Scientist: An arginine stands on a loop at this site, near a strand bearing a phenylalanine. The target is ribosomal protein L35a from Hamiltosporidium, and the binder is a nanobody, numbered sequentially along its chain.

Target: MQAVTREYDALHRTCVPATFFSYKRSLRKIYPKYALLRLPCVNTREQASKYVGHAVVSMCKGIENKGRISKVHGNSGVVVCRFKKNLAPRDIGSEVFVRLYKVEENEVFND

Starting nanobody: QVQLQESGGGLVQPGGSLRLSCAASGTIHEYSVLGWYRQAPGKERELVASIFDDGEAYYAESVEGRFTISRDNVKNTLYLQMNSLKPEDTAMYYCRDNFYPSWGQGTQVTVSS

Modelled complex:
Amino acid sequence: MQAVTREYDALHRTCVPATFFSYKRSLRKIYPKYALLRLPCVNTREQASKYVGHAVVSMCKGIENKGRISKVHGNSGVVVCRFKKNLAPRDIGSEVFVRLYKVEENEVFND
Amino acid sequence: QVQLQESGGGLVQPGGSLRLSCAASGTIHEYSVLGWYRQAPGKERELVASIFDDGEAYYAESVEGRFTISRDNVKNTLYLQMNSLKPEDTAMYYCRDNFYPSWGQGTQVTVSS
């Protein structure tokens, strides 16, 4: 319990907190592989593009889940993020943490 | 920049029904996913149901088949129809726009005989 609280405090100090607010979608209901994130004060495509490639971490239920921002979605500052494990629908509205550094896809998805 | 106001809560017997309303004052963003959340005393807030911009809905397992989320885009109003209510559904219920997240005062639902 205390270790989880300190871990969240460290994440807030070293990362940009973003909101996981939706999945990418099409004719089928949802694509759980592709999470949509909103970052604070990022409201345009140009602003969002600066975050493409950044590492992301989710700490849902205290379990670390690594991800990476893959592209910009639309013109309102939204980004698409793919996580090693798909985020659960119950976690819609929760925070994820965008690292200030970029990673390659193989650093997250391949071992 | 949207404000959401919950209403429709109350006291109801087990097996009863309630319909919660959430009125939006302002423009809901095209990317918004609206949701109902609840918080029972001593517990963390949990997602009850979400509705996407195309009307597709998602439900927590505990309410699947009993609750129905819906959205009236003309009136900017979100609804939660709650049927077959159980004492475990007793909580403060909140609506939320997950694109511009904030928490309102909520509306109390109490299921008791």

Colleague: That arginine is the target's R25, which faces the binder's CDR2, while its F21 lies between CDR1 and CDR3. All structures and binding effects here come from computation, and none is measured.

Scientist: Does F99Y, in CDR3, weaken or strengthen the grip?

Colleague: It is predicted to weaken it sharply. F99 rests against the target's F21, R38 and V78, with a backbone hydrogen bond to R38. With tyrosine, no reliable binding pose emerges, perhaps because the hydroxyl finds neither room nor a partner.

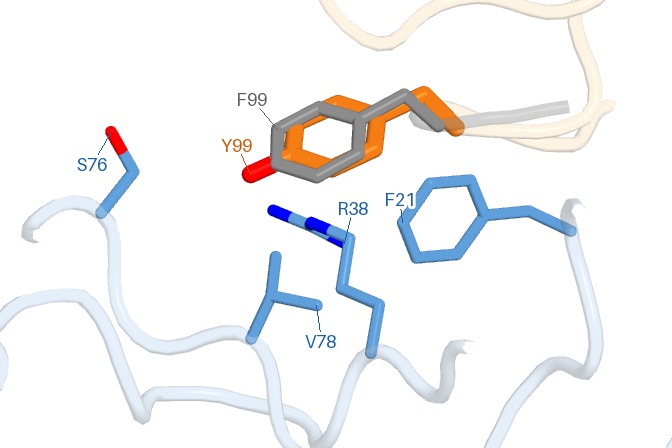
F99Y near the target's F21, R38 and V78, with the old side chain gray, the new one orange and target residues blue. Throughout, dashed lines are the polar contacts of just the one model drawn; some don't hold up in repeat predictions, and the text doesn't count them.

Scientist: Does binding survive V33F/D54Y/F99Y intact?

Colleague: No, predicted binding falls steeply and the pose is uncertain. In the parent, CDR1's V33 touches the target's F21 and S22, and CDR2's D54 forms a salt bridge with R25. F99Y is damaging alone, so the other mutations cannot be judged.

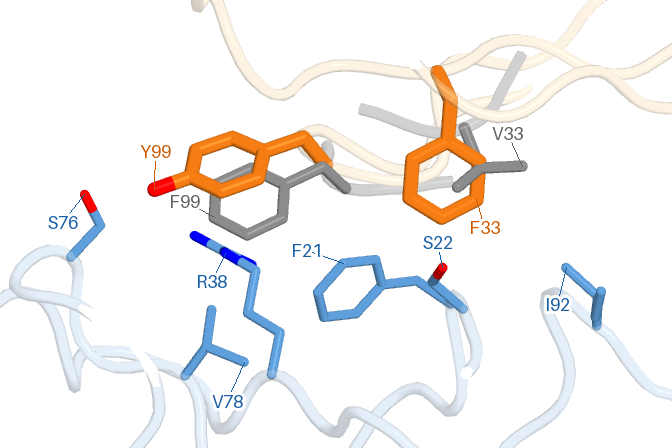
F99Y and V33F laid onto the parent's pose, near the target's F21, S22, R38 and V78.

Scientist: Should F52W, in CDR2, be avoided?

Colleague: No, it boosts predicted binding and becomes the parent. F52 lies against the target's R25 and I30. Tryptophan keeps R25, trades I30 for I92 and hydrogen-bonds to S22, so its larger ring and NH group plausibly help.

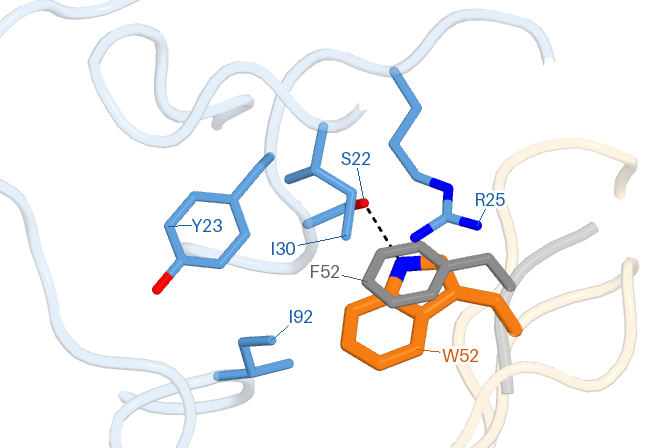
F52W beside the target's S22, R25, I30 and I92.

Scientist: Should Y31I/W52Y/Y58I bind worse than the parent?

Colleague: Yes, far worse in the model, with no dependable pose. In the parent, CDR1's Y31 covers the target's F21 and V78, W52 reaches S22, R25 and I92, and CDR2's Y58 meets P89 and R90. All three side chains shrink, probably costing surface contact, but none can be singled out.

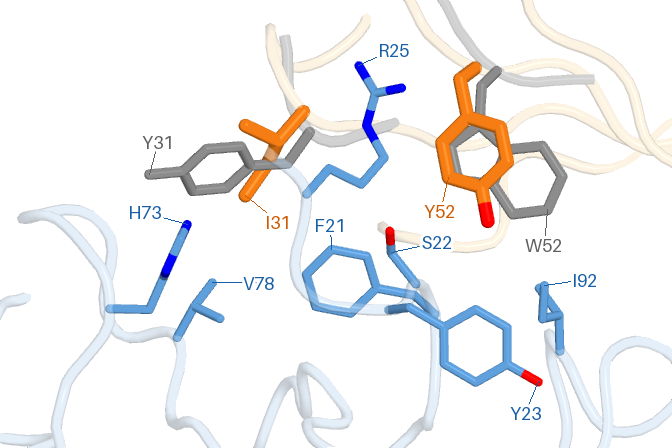
W52Y and Y31I among the target's F21, S22, R25, V78 and I92.

Scientist: Does V33S strengthen the grip or weaken it?

Colleague: The computed grip is much weaker. V33 sits against the target's S22, and with serine the binder has no convincing placement. That small contact hardly explains so large a loss.

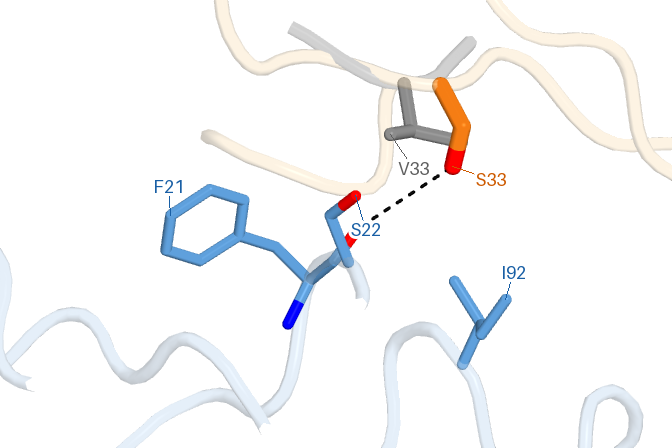
V33S near the target's F21, S22 and I92.

Scientist: Does binding come through E56S, in CDR2, intact?

Colleague: Yes, it is predicted to improve, and this design becomes the parent. A salt bridge from E56 to the target's R25 gives way to a hydrogen bond from serine. With the binder's D53 and D54 nearby, a third acid may be surplus.

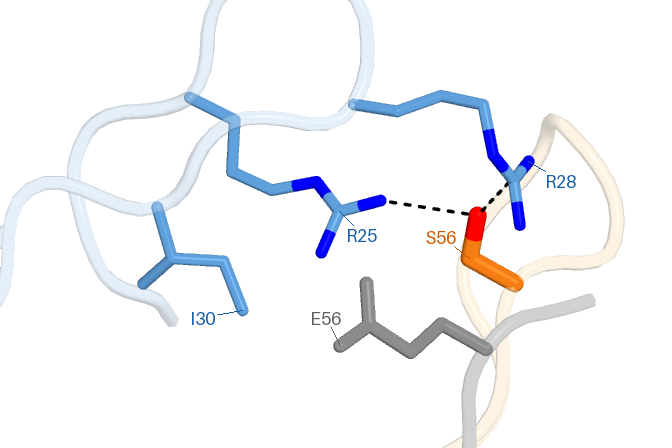
E56S beside the target's R25, R28 and I30.

Scientist: Is S56L a mutation to avoid?

Colleague: No, modelled binding rises, and leucine is carried forward. It gives up the hydrogen bond to the target's R25 and settles against I30, which the binder's W52 now touches too, while V33 meets S22. Covering that hydrophobic isoleucine seems worth more than either polar link to R25.

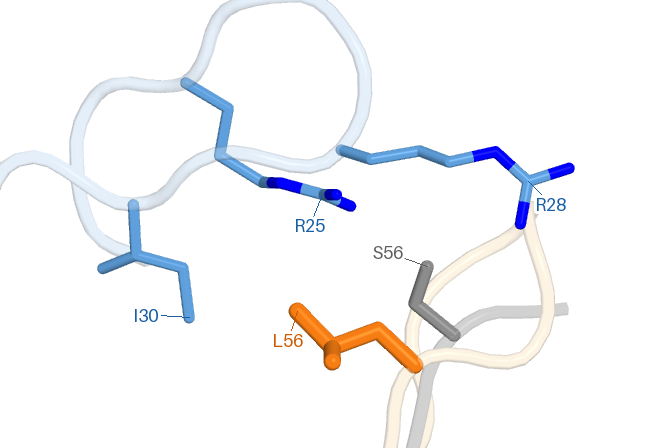
S56L beside the target's R25, R28 and I30.

Scientist: Would V33S/W52F/D54N bind less well than the parent?

Colleague: No, it should bind better by the predictions, and it becomes the parent. S33 swaps contact with the target's S22 for a hydrogen bond to the F21 backbone. F52 loses S22 and R25, keeps I30 and I92, and adds Y23. N54 gives up the salt bridge but leans on R25 and hydrogen-bonds to the backbone of S26 and K29.

Elsewhere, the binder's H29, Y31 and L47 gain contacts, while Y37, Y58 and R96 lose some. V33S alone is harmful in an earlier parent, and this design also undoes F52W, so context evidently matters. The credit goes to the combination.

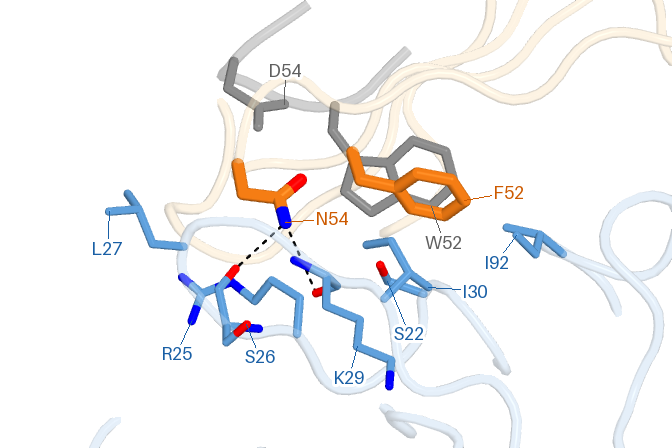
W52F and D54N near the target's R25, S26, K29, I30 and I92.

Scientist: What does F52G do to the grip?

Colleague: It greatly weakens it in the prediction, leaving no trustworthy pose. Glycine has no side chain to fill the space against the target's Y23, I30 and I92, which probably calls for a large ring.

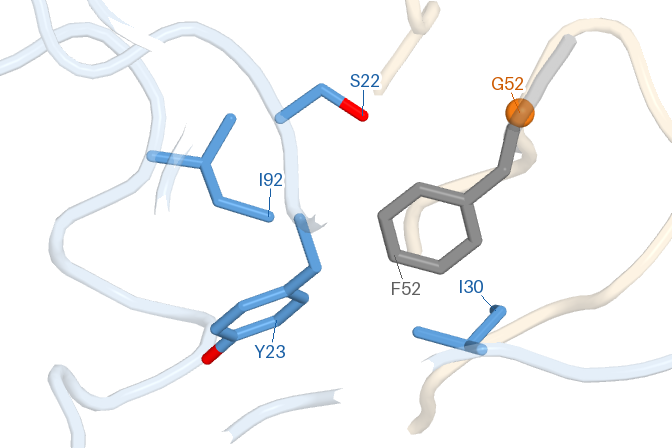
F52G near the target's Y23, I30 and I92.

Scientist: Does binding withstand D53G/L56H/F99Y?

Colleague: No, it is expected to drop heavily, and the pose is unresolved. The mutations remove D53's salt bridge to the target's R25, put a polar ring where L56 meets R28, K29 and I30, and repeat the harmful hydroxyl near F21. Any of these could contribute.

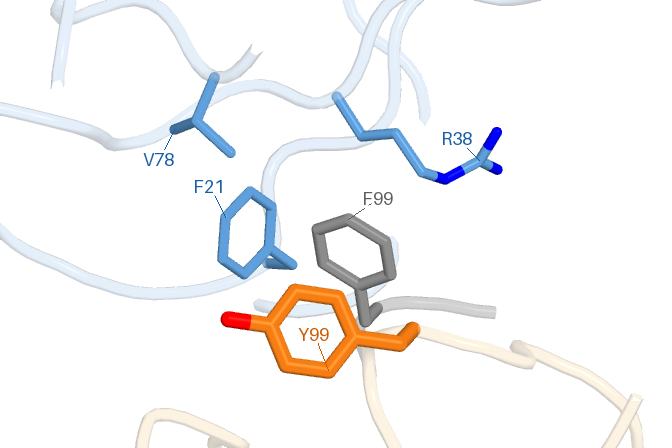
F99Y laid onto the parent's pose, beside the target's F21, R38 and V78.

Scientist: Should we steer clear of N54V?

Colleague: Yes, predicted binding drops a long way. Valine touches the target's R25, S26 and L27, but cannot make asparagine's hydrogen bonds to the S26 and K29 backbone. The binder's Y31 also loses the target's G74. This loop seems to want a polar partner here.

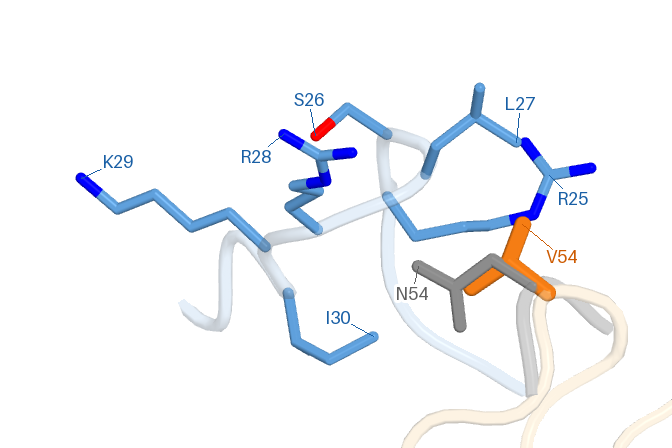
N54V along the target's loop from R25 to I30.

Scientist: Should S32Y/R96F/P101Y bind more poorly than the parent?

Colleague: Yes, much more poorly in the model, with no credible pose. In the parent, CDR1's S32 grazes the target's F21. In CDR3, R96 hydrogen-bonds to the I92 backbone and P101 rests on T19 and G93. Three new aromatic rings may crowd the interface, though their effects cannot be separated.

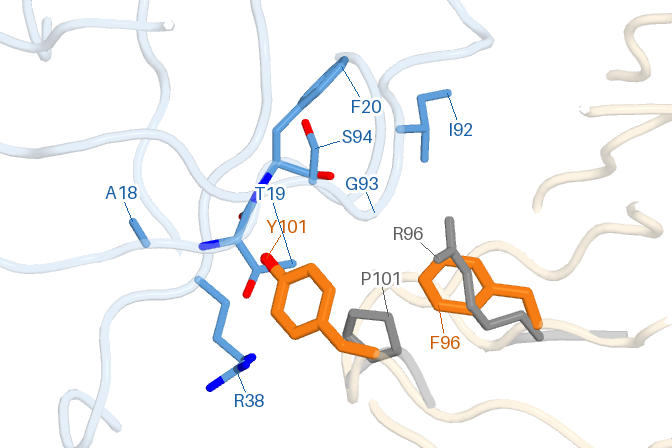
P101Y and R96F laid onto the parent's pose, near the target's T19, I92 and G93.

Scientist: Does S32F alone tighten or loosen the grip?

Colleague: It is predicted to loosen it considerably. Serine only brushes the target's F21, and phenylalanine finds no stable contact. The binder's H29 and L47 lose the target's S76 and P89, while backbone bonds around I92 and G93 rearrange. The bulk may shift the binder.

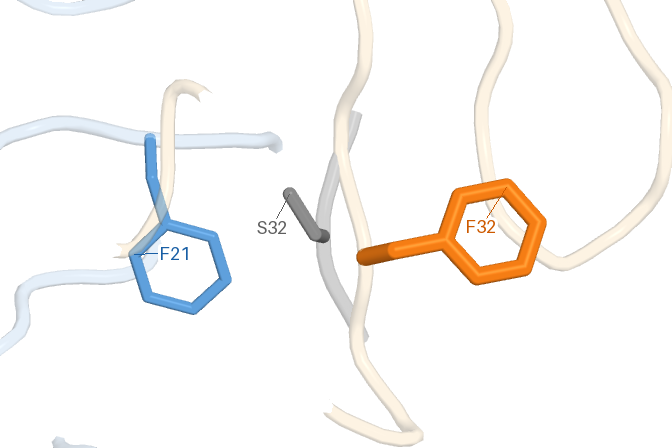
S32F near the target's F21.

Scientist: Is binding preserved with D53S?

Colleague: No, computed binding weakens markedly. Serine still hydrogen-bonds to the target's R25, but the salt bridge and close packing go, along with some distant contacts. With positions 54 and 56 now neutral, D53 is the only acid left paired with R25, which may explain its importance.

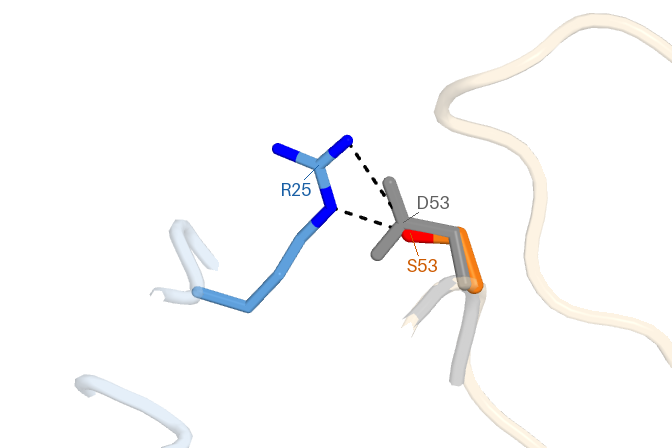
D53S beside the target's R25.

Scientist: Is F99I best avoided?

Colleague: Yes, modelled binding falls sharply. Isoleucine still touches the target's F21 and R38 but loses V78 and the backbone hydrogen bond, and the binder's H29, L47 and P101 lose contacts too. Since tyrosine also fares badly, the site seems to need both phenylalanine's reach and its nonpolar tip.

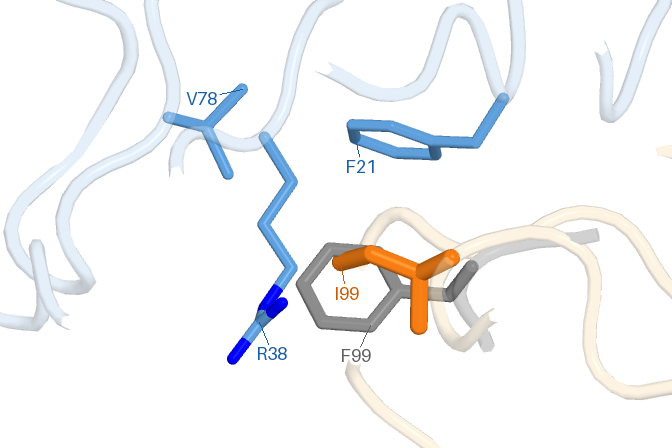
F99I among the target's F21, R38 and V78.

Scientist: Would Y31G bind worse than the parent?

Colleague: Yes, far worse by the predictions. Tyrosine spans the target's F21, H73, G74 and V78, whereas glycine only skims F21, S22 and R25. New contacts elsewhere, including the binder's N54 with the target's L27, apparently cannot replace the ring.

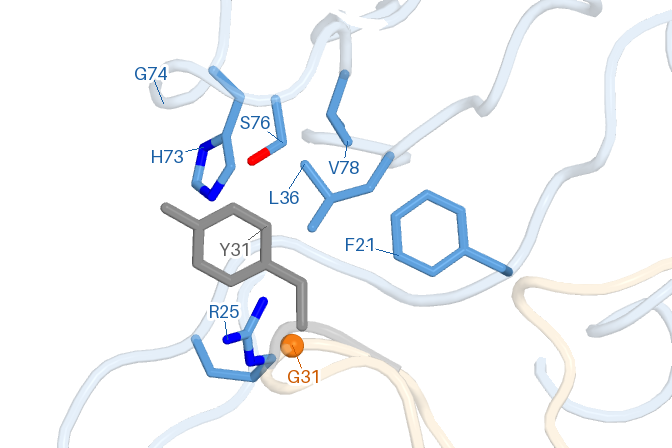
Y31G near the target's F21, H73, G74 and V78.

Scientist: Does Y58W weaken or strengthen the hold?

Colleague: The predicted hold is much weaker. Tryptophan keeps tyrosine's contact with the target's P89 and adds R90, but the binder's L47 loses P89, H29 loses S76 and P101 loses G93. Although Y37 gains a bond to the target's I92 backbone, the larger ring may unseat the binder.

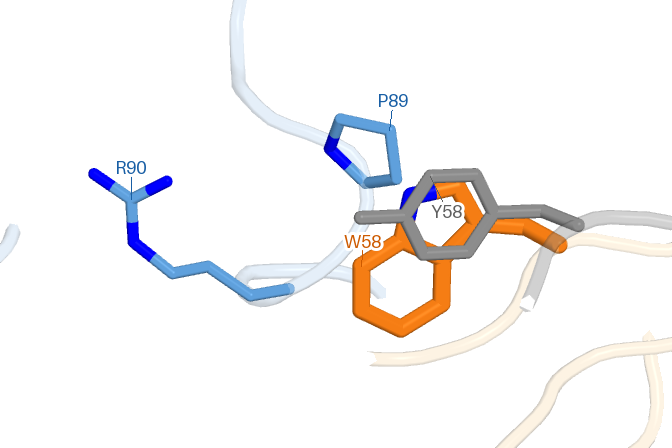
Y58W beside the target's P89 and R90.

Scientist: Which design is best overall?

Colleague: The one carrying V33S/D54N/E56L, with position 52 back to phenylalanine. It is predicted to bind far better than the start, with a confidently modelled interface.

Final nanobody: QVQLQESGGGLVQPGGSLRLSCAASGTIHEYSSLGWYRQAPGKERELVASIFDNGLAYYAESVEGRFTISRDNVKNTLYLQMNSLKPEDTAMYYCRDNFYPSWGQGTQVTVSS

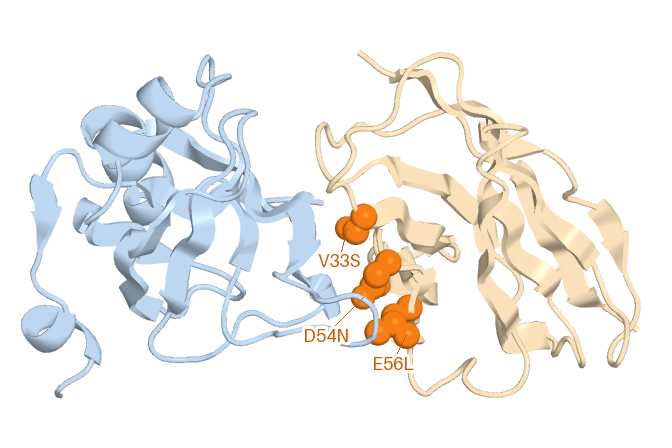
The final complex, with the target pale blue, the binder pale orange and side chains that differ from the start as orange spheres.

Scientist: So what does this target want from a binder?

Colleague: The predictions favor aromatic cover for the target's F21 and V78, from the binder's Y31 and F99. They favor a large ring at binder position 52 and leucine at 56 against the target's I30. Along the R25 loop, they favor one acid, D53, with N54 bonding to the target's backbone. S33 is supported only alongside F52, N54 and L56.

They disfavor tyrosine or isoleucine at binder position 99, glycine at 31 or 52, serine at 53, valine at 54, and bigger side chains such as phenylalanine at 32 or tryptophan at 58.